# Shaping a nanobody against a Bacillus glutaredoxin domain-containing protein

The target is a glutaredoxin domain-containing protein from Bacillus: MNLVMFKTVMCPKCAVISKFLRDQGVTFAVVDAEKQQKLVENFQIMSVPTTILLADDETEIARTTGVNPVELMELIHRLREGEMSNV

The starting nanobody, numbered sequentially along its chain: QVQLQESGGGLVQAGGSLRLSCVASGRISSSYSMVWFRQAPGKERKFVAAIKGSRTVYAESVKGRFTISRDNAKNTVHLQMNSLKPEDTAVYYCHSDDEGSIDDYWGKGTQVTVSS

The two are predicted to dock like this:
Amino acid sequence: MNLVMFKTVMCPKCAVISKFLRDQGVTFAVVDAEKQQKLVENFQIMSVPTTILLADDETEIARTTGVNPVELMELIHRLREGEMSNV
Amino acid sequence: QVQLQESGGGLVQAGGSLRLSCVASGRISSSYSMVWFRQAPGKERKFVAAIKGSRTVYAESVKGRFTISRDNAKNTVHLQMNSLKPEDTAVYYCHSDDEGSIDDYWGKGTQVTVSS
Repeated sequence: MNLVMFKTVMCPKCAVISKFLRDQGVTFAVVDAEKQQKLVENFQIMSVPTTILLADDETEIARTTGVNPVELMELIHRLREGEMSNV
Repeated sequence: QVQLQESGGGLVQAGGSLRLSCVASGRISSSYSMVWFRQAPGKERKFVAAIKGSRTVYAESVKGRFTISRDNAKNTVHLQMNSLKPEDTAVYYCHSDDEGSIDDYWGKGTQVTVSS
């Protein structure tokens, strides 16, 4: 499982979410929503920040939009549980 | 549109307690995420605690000392801060996850100063 955050260059809310994820010690990918139009279309991104938990086959498991630490922690817990279950 | 006003800050000695309040001008659904952040001078704004419905999340540095709660009758979110330490000194900001663009800025905040 992988965590991906869609952002733009000028996005104060995205900066807050990036700081949150770094403080949790989570590895995540960043997608520039202005440059990666195919990904934006494929995942139907309507606003930034949007943080998506992807399966290994890149299908969407869950997402959260905006500044929502409760939902973000849920995605992180699922990510960490998936890593622990791979034995 | 929701507007937020923080209060309850002040000067307190280490080991003391403070209770912060965040009053919303509009009706807040319990499904909205309400978040406390804090910012010390020259530092990045840092997550403290959040509540959505009955679910809560805390930064590790405040677990066991701080409690976030919601009073829907008063349209208010509280942050109870116990066992305060000098490193808790910061301006505390309340934020609502309202997709209306005007709430990108958190209010003026409330200053908490913890002396040794």

All structures and outcomes here come from computational predictions of the interface, not from measurements.

## The CDR loops, from target Lys13 to Glu74

The first candidate, p.Ile102Pro in CDR3, leaves computed binding essentially unchanged. Ile102 has no consistent contact, and proline only grazes target Lys13. Binder Asp104 loses its salt bridge to that lysine, hinting that this pairing is dispensable. The starting design remains the running best.

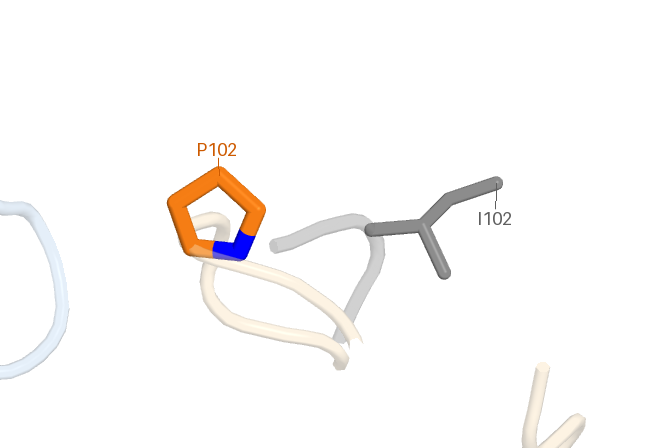
The p.Ile102Pro swap, with the old binder overlaid on the new pose: old side chain gray, new orange, and target residues (blue elsewhere) too distant to draw. Each close-up shows one of several predicted models, with close polar atoms joined by dashes; the discussion ignores those that don't recur across predictions.

Combining p.Ala50Glu, p.Asp97Phe, p.Asp98Ser and p.Asp104Asn ranks far worse. Ala50, Asp97 and Asp104 originally meet target Pro69, Val67 and Lys13 respectively, while Asp98 has no regular partner. The variant cannot be placed reliably, and no single swap can be blamed.

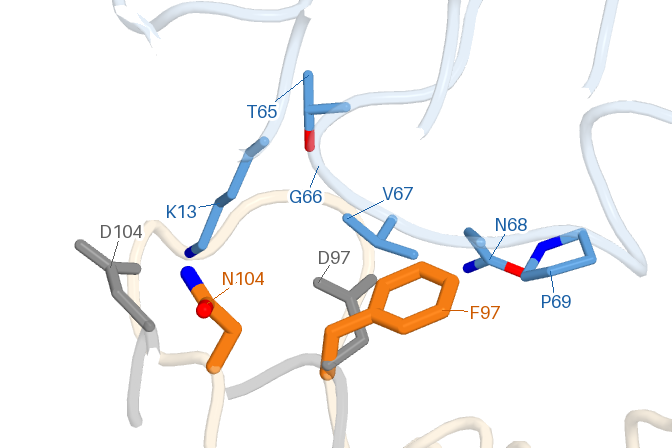
The p.Asp97Phe and p.Asp104Asn swaps, overlaid on the earlier pose near target Lys13 and Val67.

With p.Arg55Trp in CDR2, computed binding goes down sharply. Arg55 lies against target Val70 and forms a salt bridge with Glu74. Tryptophan leaves the binding geometry uncertain, perhaps because its rigid, neutral ring cannot replace a flexible, positive side chain.

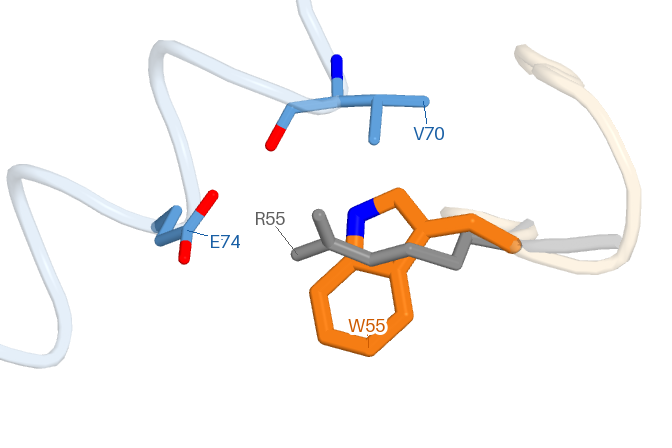
The p.Arg55Trp swap, overlaid on the earlier pose beside target Val70 and Glu74.

At the same position, p.Arg55Lys ranks about level with the running best. Lysine keeps both the Val70 contact and the Glu74 salt bridge, although binder Ser33 loses touch with target Asn68. A positive charge on a long arm seems to be what matters. Arginine stays.

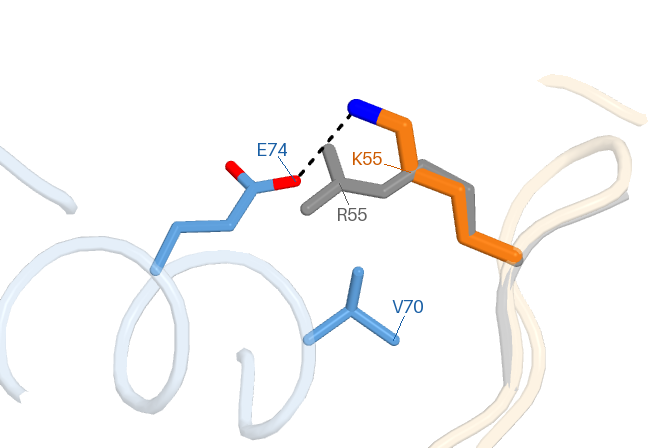
The p.Arg55Lys swap beside target Val70 and Glu74.

The CDR2 swap p.Ile51Val is computed to be neutral and is not kept. Either side chain only brushes target Val70, so removing one carbon probably changes little at the interface.

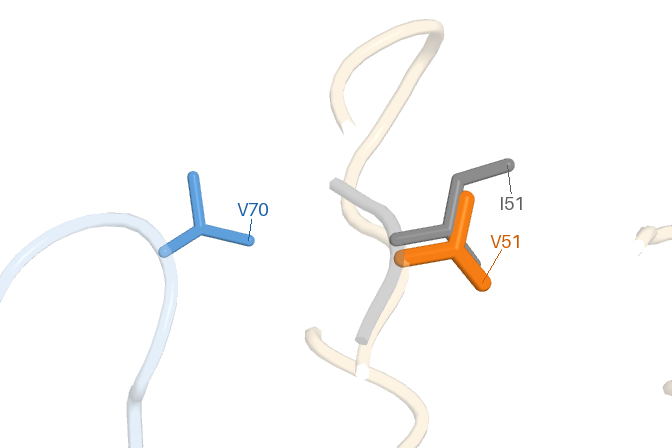
The p.Ile51Val swap near target Val70.

Together, p.Ile51Ala, p.Lys52Tyr, p.Val57Leu and p.Asp97His are computed to be strongly unfavorable. In the running best, Ile51, Lys52 and Val57 border target Val70, and Asp97 meets target Val67. Tyrosine cannot reproduce Lys52's salt bridge to target Glu71, but without a trustworthy pose, that is only one possible cause.

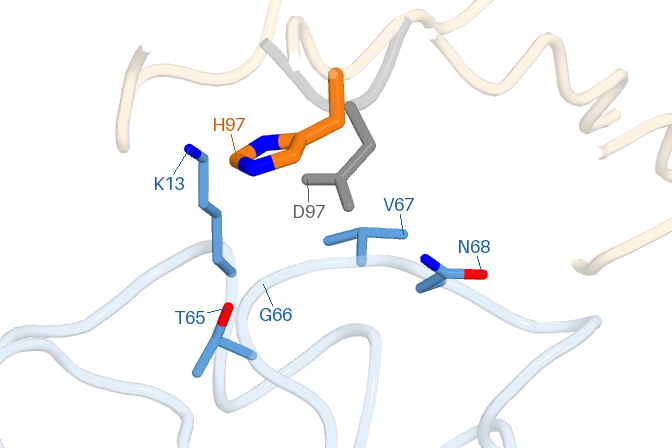
The p.Asp97His swap, overlaid on the earlier pose near target Lys13, Gly66 and Val67.

In CDR1, p.Ser33Leu ranks far worse. The small, polar serine rests against target Asn68. Leucine may be too bulky or too hydrophobic for a spot beside that amide, though its own contacts cannot be predicted with confidence.

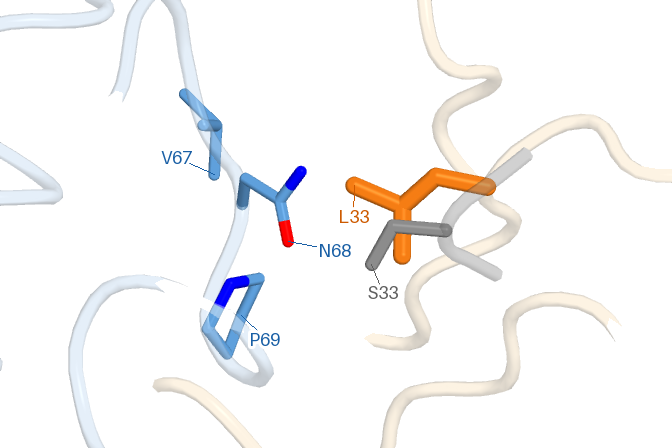
The p.Ser33Leu swap beside target Val67, Asn68 and Pro69.

For p.Ala50Leu, p.Arg55Asn, p.Asp97Tyr and p.Asp104His, computed binding goes down steeply. No dependable pose emerges. The swaps enlarge the side chains that faced target Pro69, Val67 and Lys13 and remove the positive partner of target Glu74, so crowding and lost charge pairing are both plausible.

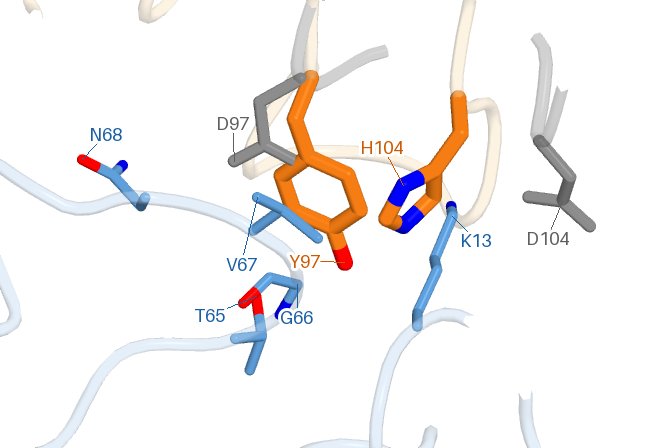
The p.Asp97Tyr and p.Asp104His swaps, overlaid on the earlier pose near target Lys13 and Val67.

A candidate carrying p.Ser33Thr, p.Ala50Thr, p.Arg55Gly and p.Asp97Tyr also ranks far worse. The original residues line the target from Val67 to Val70, while the variant's placement is unresolved. Glycine gives up the salt bridge to target Glu74, and tyrosine may crowd Val67, but neither effect is isolated.

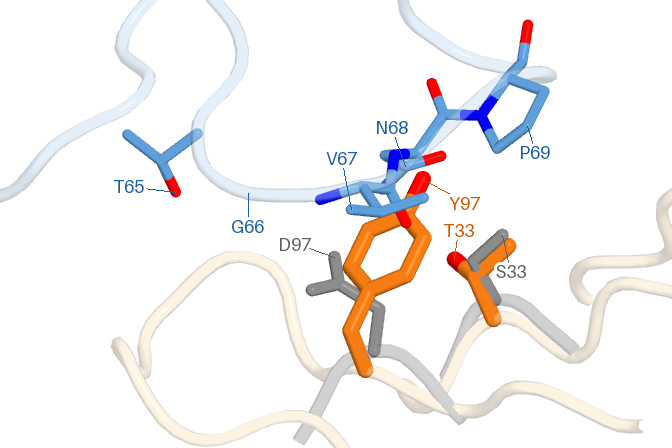
The p.Asp97Tyr and p.Ser33Thr swaps, overlaid on the earlier pose along target Thr65 to Pro69.

## Beside target Lys13 and Val70

The CDR3 swap p.Asp104Gln is computed to be favorable and becomes the running best. Glutamine still lies against target Lys13, without aspartate's salt bridge. The lysine now also meets binder Asp97 and makes a backbone hydrogen bond with binder Ser101. This rearrangement may outweigh two apparent costs: binder Phe37 leaves target Val67, and binder Lys46 approaches the similarly charged target Lys19.

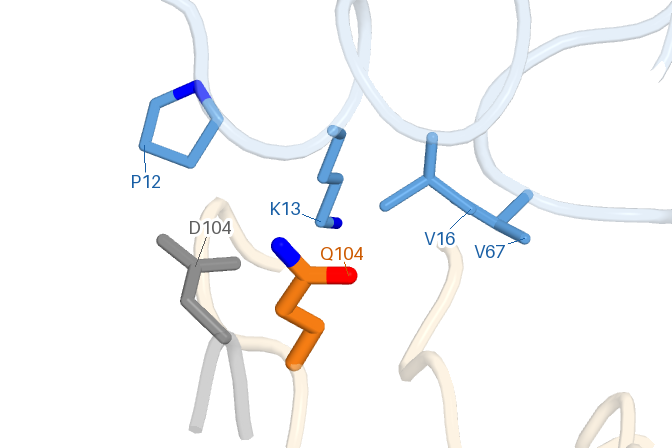
The p.Asp104Gln swap among target Pro12, Lys13, Val16 and Val67.

Adding p.Val57Ala in CDR2 ranks better still and is carried forward. Valine touches target Pro69, Val70 and Met73, and alanine keeps the latter two. Binder Lys46 also no longer sits close to target Lys19. The smaller side chain may let the nanobody settle more comfortably against this hydrophobic patch.

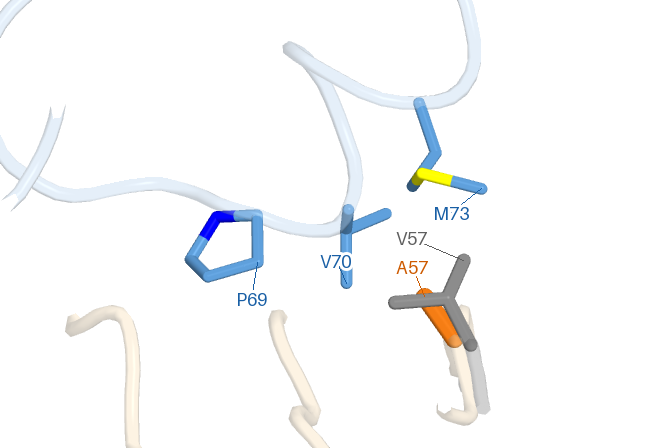
The p.Val57Ala swap against target Pro69, Val70 and Met73.

## CDR3 and the target's Gly66–Asn68 loop

With p.Ser33Lys, p.Asp97Ser, p.Ser101Tyr and p.Asp103Leu, computed binding goes down heavily. In the running best, Ser33 and Asp97 hydrogen-bond to the backbone of target Val67. Asp97 also forms a salt bridge with target Lys13, which makes backbone hydrogen bonds with binder Ser101 and Asp103. Disturbing this polar network could explain why the variant has no reliable pose.

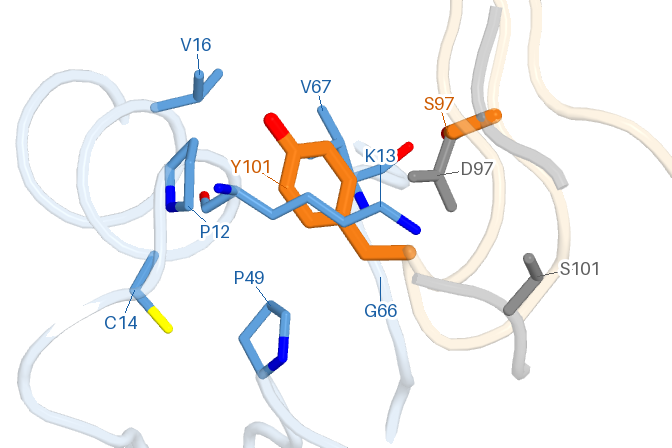
The p.Ser101Tyr and p.Asp97Ser swaps, overlaid on the earlier pose near target Lys13, Gly66 and Val67.

The set p.Lys52Arg, p.Gly100Lys, p.Ser101Thr and p.Asp103Trp ranks worse. Arginine preserves the salt bridge to target Glu71, and position 100 still lacks a steady partner. Positions 101 and 103 keep their backbone hydrogen bonds to target Lys13, and binder Asp98 gains one. These contacts do not explain the decline.

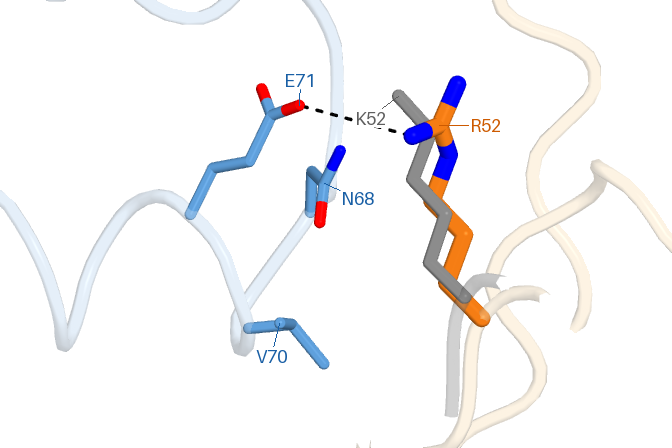
The p.Lys52Arg swap near target Asn68, Val70 and Glu71.

When p.Ser33Thr, p.Val35Ala, p.Asp98Glu and p.Ile102Pro arrive together, computed binding goes up, and all four join the running best. Thr33 stays against target Asn68 but lacks serine's hydrogen bond to Val67. Ala35 gives up valine's contact with target Pro69, while positions 98 and 102 still only skim target Lys13. The contacts offer no clear reason for the gain, and no swap can claim it alone.

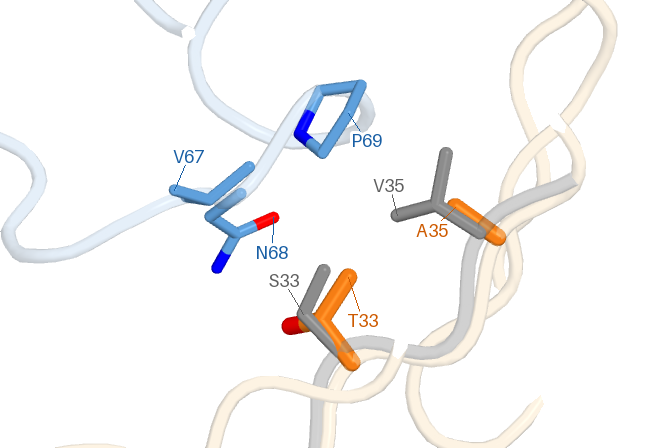
The p.Ser33Thr and p.Val35Ala swaps beside target Val67, Asn68 and Pro69.

Next, p.Thr33His, p.Lys52Asp, p.His95Val and p.Gln104Glu are computed to be highly unfavorable. Thr33, His95 and Gln104 rest against target Asn68, Val67 and Lys13 respectively, but their replacements cannot be positioned confidently. The charge reversal at 52 could also turn attraction to target Glu71 into repulsion.

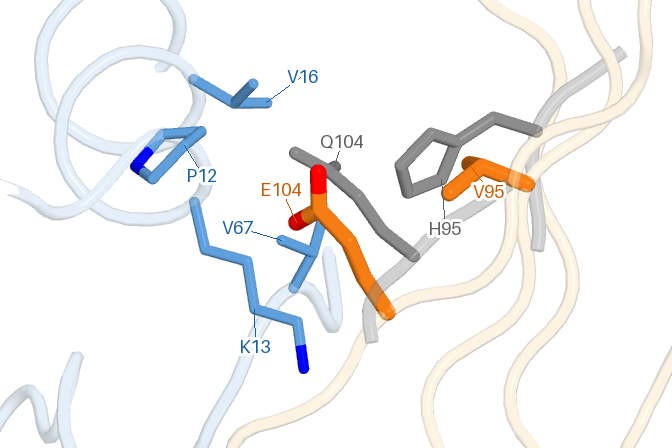
The p.Gln104Glu and p.His95Val swaps near target Lys13, Val16 and Val67.

The combination of p.Ala50Thr, p.Thr56Ser, p.His95Tyr and p.Ser101Thr ranks far worse. Beforehand, Ala50 and His95 sit against target Pro69 and Val67, Thr56 grazes target Val70, and Ser101 has its backbone bond to target Lys13. Larger residues at 50 and 95 might not fit, although the predicted complex is too uncertain to tell.

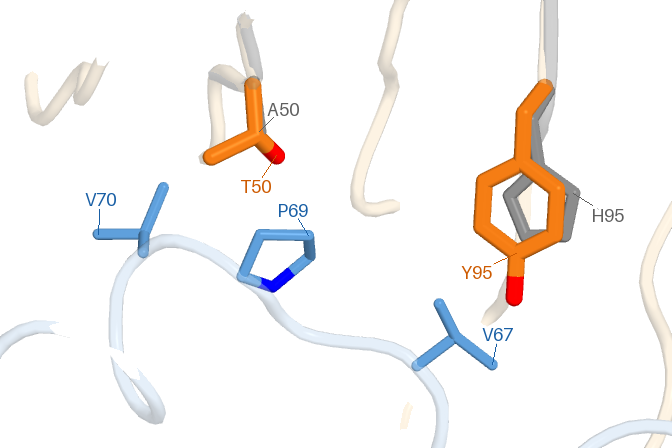
The p.His95Tyr and p.Ala50Thr swaps, overlaid on the earlier pose near target Val67, Pro69 and Val70.

On its own, p.Asp103Tyr leaves computed binding about where it is, so aspartate stays. Both residues make a backbone hydrogen bond to target Lys13, suggesting that the main chain matters more than the side chain here.

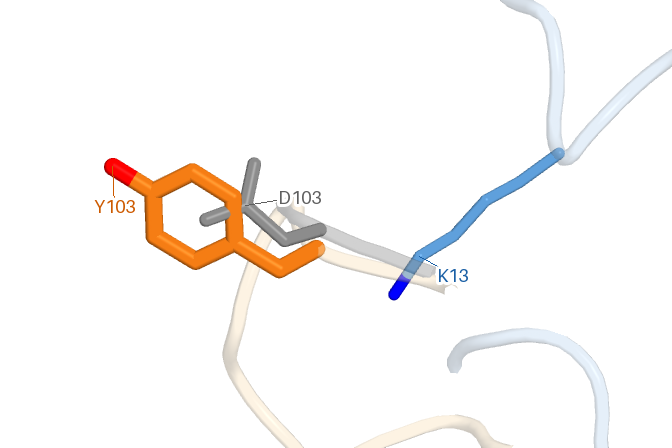
The p.Asp103Tyr swap beside target Lys13.

## The whole interface

The overall best design carries p.Ser33Thr, p.Val35Ala, p.Val57Ala, p.Asp98Glu, p.Ile102Pro and p.Asp104Gln. It ranks far better than the start, and its interface is predicted with confidence.

Its sequence: QVQLQESGGGLVQAGGSLRLSCVASGRISSSYTMAWFRQAPGKERKFVAAIKGSRTAYAESVKGRFTISRDNAKNTVHLQMNSLKPEDTAVYYCHSDEEGSPDQYWGKGTQVTVSS

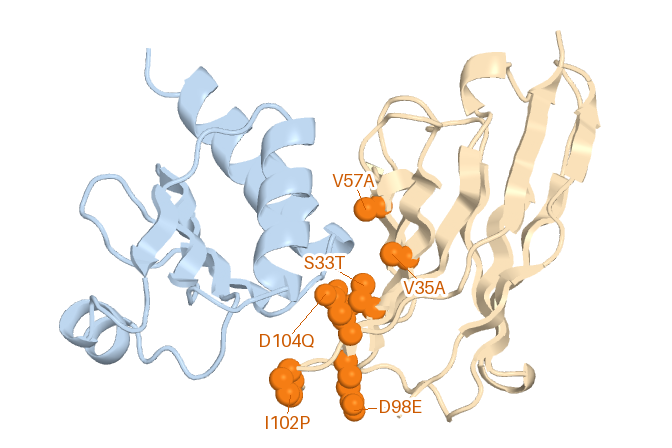
The final complex, with the target pale blue, the binder pale orange and side chains that differ from the start as orange spheres.

The predictions favor a binder that covers the target's hydrophobic residues and pairs with the surrounding charges. Framework Phe37 covers target Val16, Phe47 covers target Phe20 and Pro69, and Glu44 pairs with target Lys19, though no candidate varies these three. In CDR2, the favored pattern is small side chains at 50 and 57, against target Pro69, Val70 and Met73, with long, positive ones at 52 and 55 for target Glu71 and Glu74.

Along the target's Gly66–Asn68 loop, the predictions favor serine or threonine at binder position 33, alongside His95 and Asp97. Target Lys13 is best accommodated by a salt bridge from Asp97, backbone hydrogen bonds from 101 and 103, and a neutral glutamine at 104.

The clearest things to avoid are tryptophan at 55 and leucine at 33. Enlarging Ala50, removing the positive charge at 52, or replacing His95 or Asp97 also looks risky for predicted binding, although that evidence comes only from combined swaps.